A proline in a surface loop marks the middle of the site studied here, with leucines, valines and isoleucines around it and charged residues toward the rim. The target was a nucleotide-binding universal stress protein of the UspA family from Solirubrobacter pauli, and the binder was a 70-residue miniprotein. Every structure and every effect on binding described here came from computation, not experiment.

Target sequence: MLGPHPARDHRALPFCAQTIIAPVTLAVDSLGAAATAAAFAGALGAELVLAGITPLVPFDIEHLLEDRLPRPLADQHILDRMVAERLEEVTSALAAGVRARTLLLRGSVGATLVKAAAATGADLIVVPLRDESEFPDRYVLHHSDVPVLVVPTRRTAFAG

Starting binder: MKLTKKKQKRYDKAFYKSAVKRYLLLQDYQDVADSGDPKALEKLKKISKKIKENDEEFEKEVQKIINSND

Co-folded model of the target and the binder:
């Protein structure tokens, strides 16, 4: 009489993240990614890092357009303030119990996010699908040392 | 010149909308500049033109606000 076989261990390796990072930008689709990152952080007991990222105003654009721009639109600090306000809104909307901190950074979104992930020890990066594109942020996908979760943009089905 | 309270609210809304578009265009500009694309210069010129168009649209909207009878 043969005894039963040990059951094969078919459990997938559990996904384990202690620090989850997501960008916060003025793009509409960043809110869905931040909300998803917060849900995962809450479920996993991970810290949430919200990285507000402001693009640098290029020197050549600033010089070419300075006499045609209202000063507030050309001011890097105005863009920083707008992103900081978005960070405040997102942080204020987080569910109770989500441990979160914020960063305010300047640069291209993909490269800045990958650097911030390394600096904070993030083990998951959560990014939106940008501008209704079917492709996620290409830089993050090619340069991340950790898993990347891509959040599709939610759309209103109705046009006004 | 100072705007009425009602015109100031319309100006603030138009300004925010234009600033968000400009933010997104600057993000696109930086992504192309960092891409290593051999056609990056042509793409950057197109994005710069869109930034100029956005700024011109904002200026037109401001003139409509100033000239309105609200």
């Amino acid at each position: 009489m043969l005894g039963p076989h040990p059951a094969r261990d078919h459990r997938a390796l559990p996904f384990c993240a202690q620090t989850i990072i997501a960008p916060v930008t003025l793009a509409v689709d960043s809110l869905g990614a931040a909300a998803t990152a917060a849900a995962f952080a809450g479920a996993l007991g991970a810290e949430l890092v919200l990285a507000g990222i402001t693009p640098l105003v290029p020197f050549d654009i600033e010089h070419l357009l300075e006499d045609r721009l209202p000063r507030p639109l050309a001011d890097q600090h105005i863009l920083d303030r707008m992103v900081a306000e978005r960070l405040e809104e997102v942080t204020s909307a987080l569910a109770a119990g989500v441990r979160a901190r914020t960063l305010l950074l300047r640069g291209s979104v993909g490269a800045t996010l990958v650097k911030a992930a390394a600096a904070t020890g993030a083990d998951l990066i959560v990014v939106p699908l940008r501008d209704e594109s079917e492709f996620p942020d290409r830089y993050v996908l090619h340069h991340s040392d950790v898993p990347v979760l891509v959040v599709p943009t939610r759309r209103t089905a109705f046009a006004g | 010149m100072k705007l009425t309270k009602k015109k100031q609210k319309r100006y603030d809304k138009a300004f925010y909308k234009s600033a968000v578009k400009r933010y997104l265009l600057l993000q696109d500009y930086q992504d192309v500049a960092d891409s290593g694309d051999p056609k990056a210069l042509e793409k950057l010129k197109k994005i710069s033109k869109k930034i100029k168009e956005n700024d011109e649209e904002f200026e037109k909207e401001v003139q409509k606000i100033i000239n309105s009878n609200d």

The binder's first helix made most of the initial contacts. Its Y23, L26 and Q30 surrounded that proline, the target's P55, while its D28 and D31 paired with the target's R130. The second helix reached the target's I61, P70 and L73. Each step mutated the template, meaning the best design so far, and every mutation refers to a binder position.

The first step was L24A/L26P/F58I, and in silico, affinity fell far below the template's. The binder's L24 had rested on the target's A27, its L26 on P55 and P58, and its F58 on P70 and L73. The variant could not be placed reliably. Proline tends to disrupt helices, but with two hydrophobic side chains also trimmed, the cause stayed open.

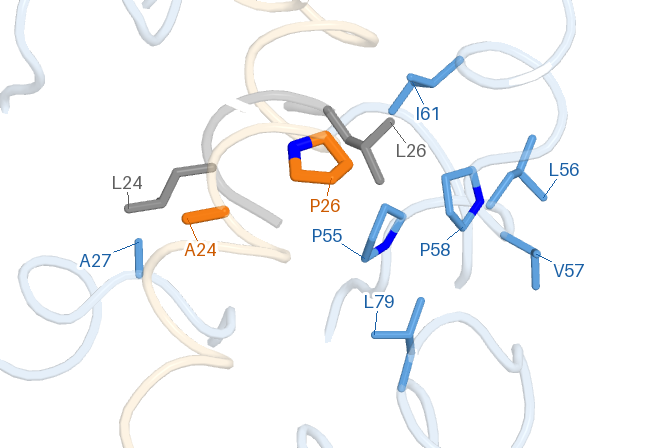
L26P and L24A near the target's A27, P55 and P58, with old side chains gray, new ones orange and target residues blue. These views use one predicted model apiece and draw its polar contacts as dashes; the text goes by what most predictions agree on, which may be fewer bonds.

In terms of predicted binding, Y29Q/D31R left the binder on par with the template, which was kept. Glutamine gave up Y29's contacts with the target's P58 and I61 and its hydrogen bond to D60. Arginine replaced the salt bridge to the target's R130 with a like charge. The binder shifted, however, and its R22 found the target's L73 backbone, perhaps compensating.

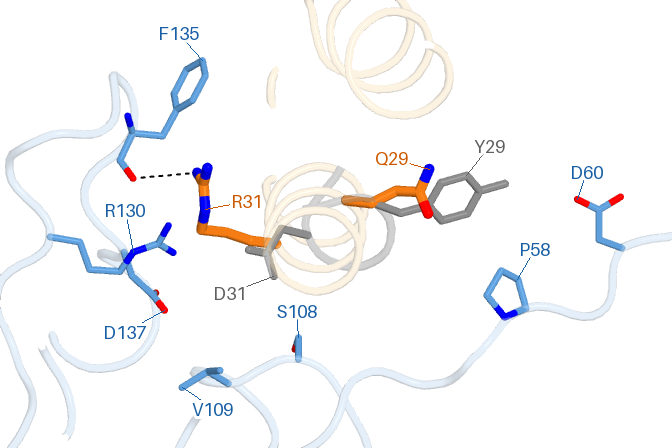
D31R and Y29Q with the target's P58, D60 and R130.

Computed affinity after F15M/L26M/Y29V stood below the template's. The binder's F15 had lain against the target's P72, L73 and I78, and the other two positions against the stretch around P58. No dependable placement emerged. All the replacements were hydrophobic, so shape may have mattered as well as greasiness.

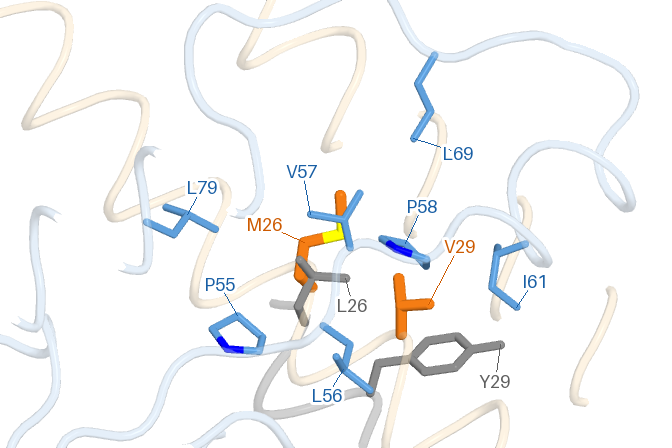
L26M and Y29V beside the target's P55, P58 and I61.

Introduced alone, L24Q compromised the predicted affinity. Leucine had covered the target's A27, and with glutamine the binding mode became uncertain. An alanine methyl group offers an amide nothing to hydrogen-bond with, which suggested that this position needed a nonpolar surface.

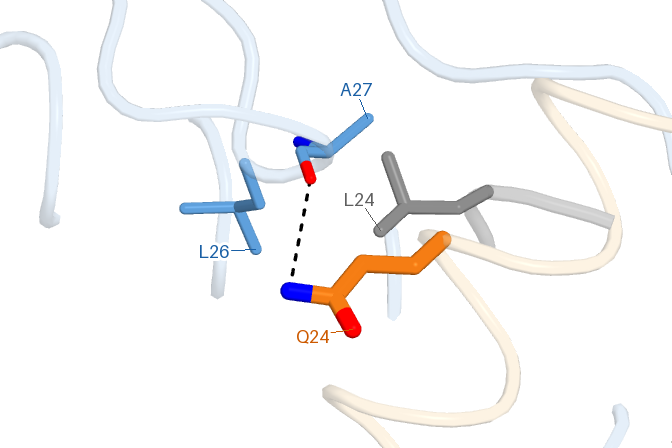
L24Q next to the target's L26 and A27.

Relative to the template, S18A/D55Y made a better binder in the model, and it became the new template. Position 18 merely lost a glancing contact with the target's L73. At 55, in the second helix, aspartate had only grazed the target's L65 and L73, whereas tyrosine settled against L65 and L69 and hydrogen-bonded to D75. The binder's K52 also reached L65. A ring suits such a leucine patch better than a carboxylate, though the two mutations were never separated.

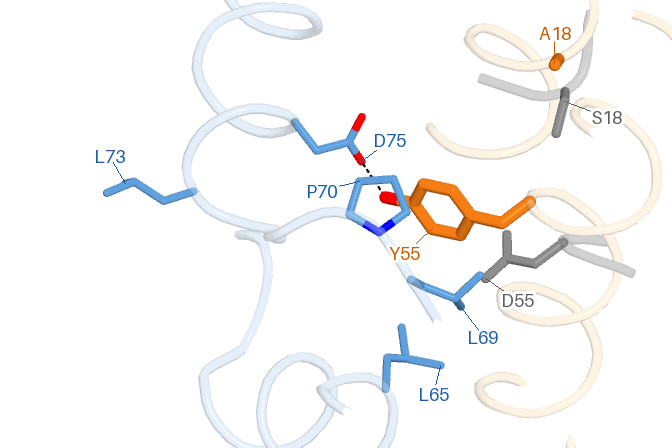
D55Y and S18A with the target's L65, L69, L73 and D75.

Binding was next computed for Q30N, and the result was a gain, so it was carried forward. Glutamine in the template had touched the target's L56, G107 and S108 and hydrogen-bonded to the L56 backbone. Asparagine preserved all this and added contact with P55. The shorter amide probably fitted more snugly between the two loops.

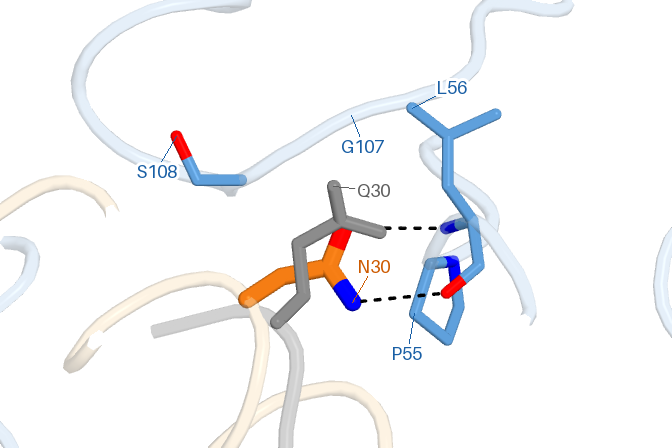
Q30N among the target's P55, L56, G107 and S108.

In silico, the affinity of F15Y/L26V/D28T declined relative to the template. Valine kept leucine's contacts with the target's P55 and V57, and threonine removed a charge that now lay near the target's like-charged E134. Tyrosine, however, only skimmed the target's I78, where F15 had engaged R71, L73 and I78. That loss was a plausible cause, although valine's weaker preference for helices could have contributed.

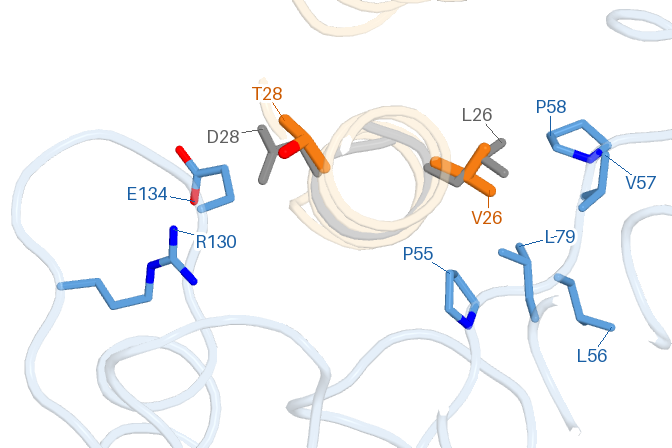
L26V and D28T near the target's P55, V57 and E134.

As for V20K/Y55R/E59Q, it was predicted to bind about as well as the template and was not adopted. Lysine brought a positive charge near the target's R86. Arginine retained only the target's L65 from Y55's contacts with L64, L65 and L73, and glutamine dropped E59's salt bridge to the target's R68. These contacts did not explain the tie.

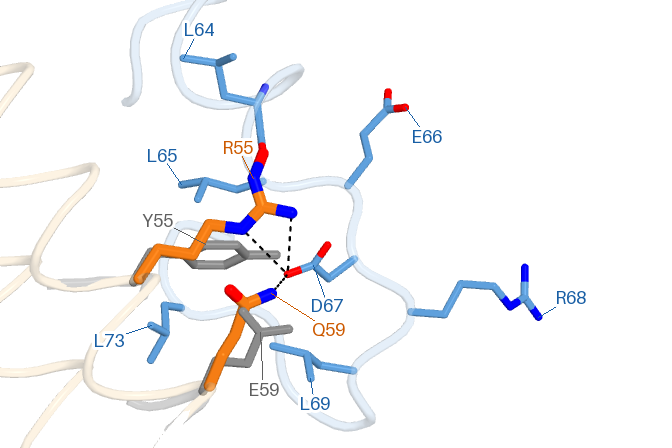
Y55R and E59Q with the target's L64, L65, R68 and L73.

Modelled affinity after V20H/L24F/V32T stood above the template's, and all three mutations were kept. Valine at 20 had scarcely reached the target's L26 and M82, while histidine lay against M82. Phenylalanine at 24 extended leucine's contact with the target's A27 to the target's L26. Position 32 had no lasting contact either way. The two rings probably covered this nonpolar patch more fully, though neither was tested alone.

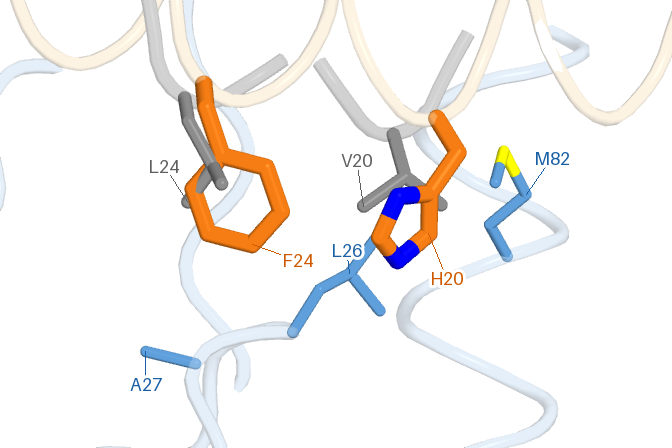
L24F and V20H by the target's L26, A27 and M82.

Introduced into the second helix, S48L conserved the predicted affinity, and the template stayed. Serine had brushed the target's I61, and leucine leaned on both I61 and L64. Meanwhile the binder's E59 lost its salt bridge to the target's R68, so the changes may have cancelled.

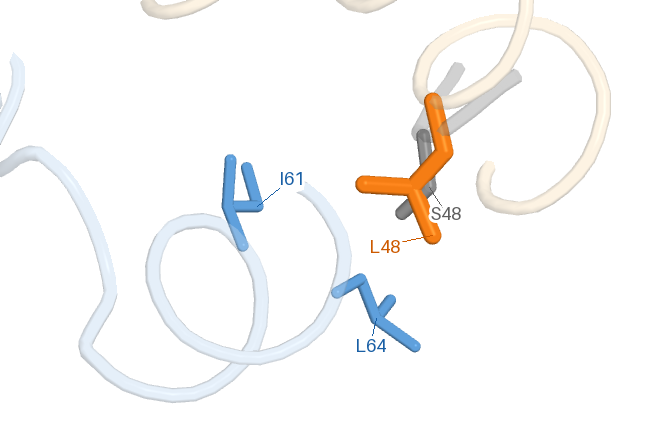
S48L beside the target's I61 and L64.

Compared with the template, F24W/N30S/D31I made a far poorer binder in the model. Tryptophan kept the target's A27 but traded its L26 for T25. Serine lost N30's hydrogen bond and only grazed the target's L56 and S108. Isoleucine lost the hydrogen bond that D31 by now made to the target's V109 backbone. The binder's Q27 gained bonds to the target's G107 and V109 backbone, but these apparently could not make up the difference.

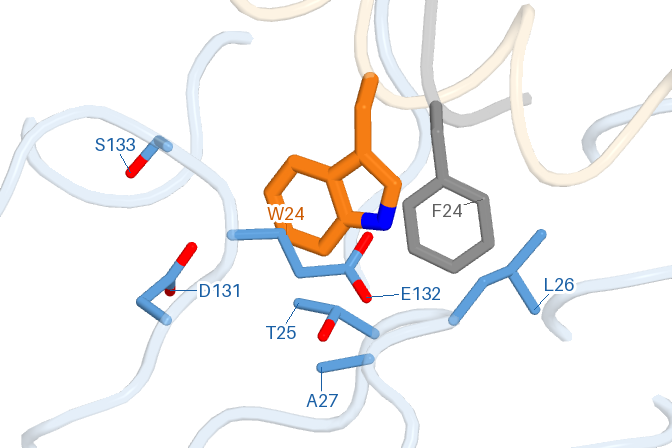
F24W with the target's T25, L26 and A27.

Binding was then modelled for N30L, and the result was a loss. Leucine fitted against the target's P55, L56, G107 and S108 but made no hydrogen bond to the L56 backbone, and the binder's D34 came off S108. New contacts by the binder's R22 and Y29 did not rescue it. Since leucine is close to asparagine in size, the missing amide was the likely reason.

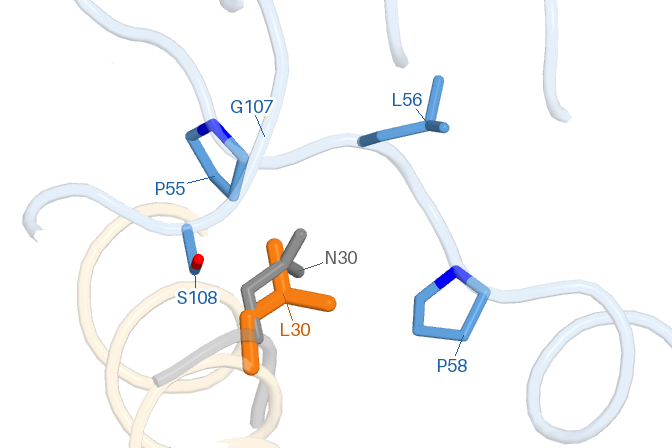
N30L among the target's P55, L56, G107 and S108.

In silico, Y23V/D28K/N30F bound far more weakly than the template. The binder's Y23 had nestled among the target's T25, L26, P55 and V83 and hydrogen-bonded to the I53 backbone, while D28 had no stable partner. The variant's position on the target was unresolved. Removing the backbone bonds of Y23 and N30 together probably cost the most.

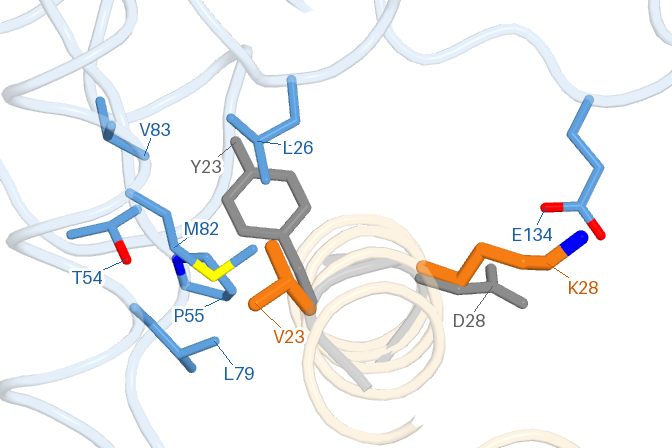
Y23V and D28K laid onto the earlier design's pose, with the target's L26, P55, V83 and E134.

In terms of expected binding, H20I/Y23N made the binder far inferior to the template. Again no trustworthy complex was obtained. Histidine's contact with the target's M82 may have mattered, but both variants lacking Y23 fared very poorly. Neither valine nor asparagine can be expected to span that nonpolar pocket and reach the target's I53 backbone.

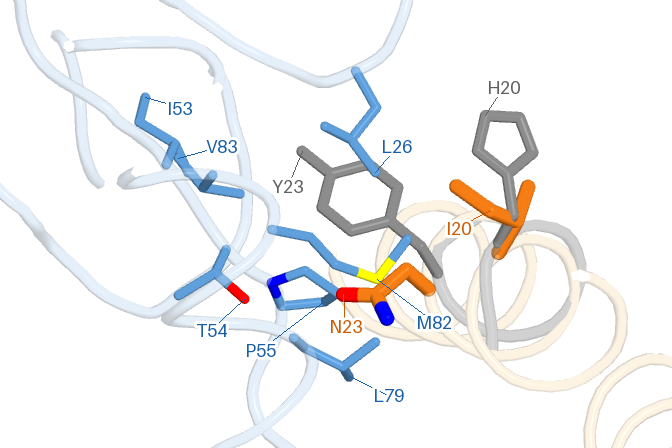
Y23N and H20I laid onto the earlier design's pose, with the target's I53, P55, M82 and V83.

Predicted affinity after N30E stood below the template's. Glutamate still touched the target's P55 and S108 but lost G107 and the L56 hydrogen bond, even as the binder's R22 gained a salt bridge to the target's D75. Glutamine, of the same length, had made that hydrogen bond, which suggested that the site needed an amide's donor group.

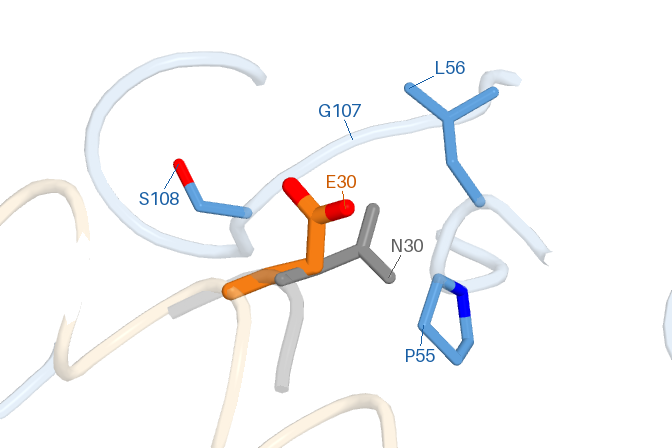
N30E among the target's P55, L56, G107 and S108.

Introduced together, Q27F/E59D lowered the computed affinity. Phenylalanine spread from glutamine's contact with the target's V109 onto I53, T54, P55 and S108. Yet the binder's N30 lost the target's G107, D31 its bond to V109, and D34 its packing against S108. The shorter aspartate at 59 reached neither the target's R68 nor its L69. Crowding by the ring, the lost salt bridge, or both could have been responsible.

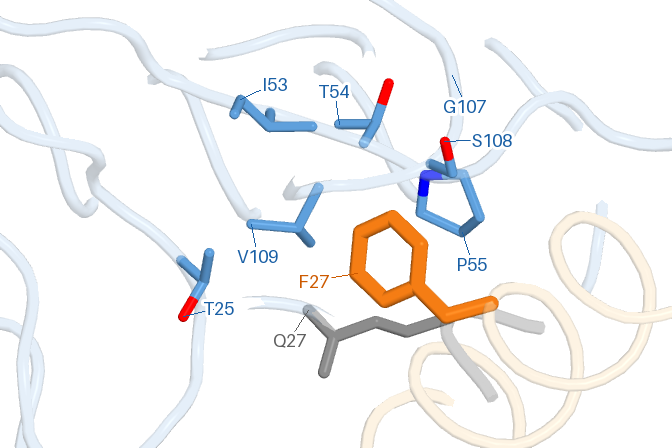
Q27F with the target's I53, P55, S108 and V109.

The best design overall carried S18A/V20H/L24F/Q30N/V32T/D55Y. It was predicted to bind far better than the starting binder, with a confidently modelled interface.

Final binder: MKLTKKKQKRYDKAFYKAAHKRYFLLQDYNDTADSGDPKALEKLKKISKKIKENYEEFEKEVQKIINSND

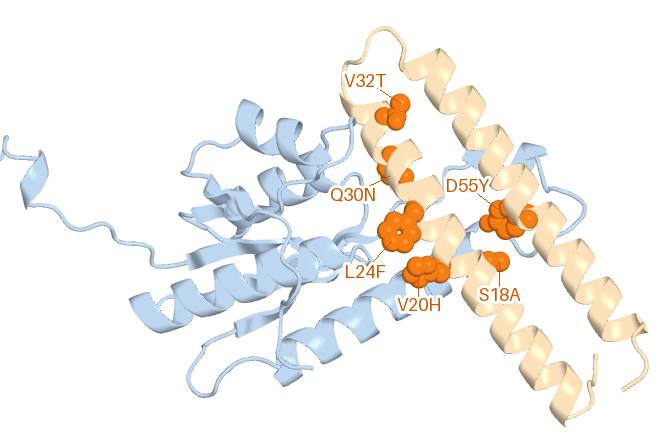
The final complex, with the target pale blue, the binder pale orange and the side chains that differ from the start as orange spheres.

The predictions favored a binder that framed the target's P55 with side chains able both to pack and to hydrogen-bond to backbone: tyrosine at 23, reaching the target's I53, and asparagine at 30, reaching its L56. The case for 30 was the firmer, resting on single mutations. Around this core they favored nonpolar surface at 24 over the target's L26 and A27, with phenylalanine in the best design, along with histidine at 20 against the target's M82 and tyrosine at 55 against its L65 and L69, although arginine there was tolerated in combination. The binder's F15 and L26 supplied further hydrophobic contact, D31 and D34 bonded to the target's V109 backbone and S108, and E59 paired with its R68.

The predictions disfavored glutamine at 24 and leucine or glutamate at 30. On the weaker evidence of combined mutations, they also argued against shrinking Y23, placing proline in the first helix and putting a bulky ring at 27. Added contact was not enough when it came at the expense of existing hydrogen bonds or salt bridges.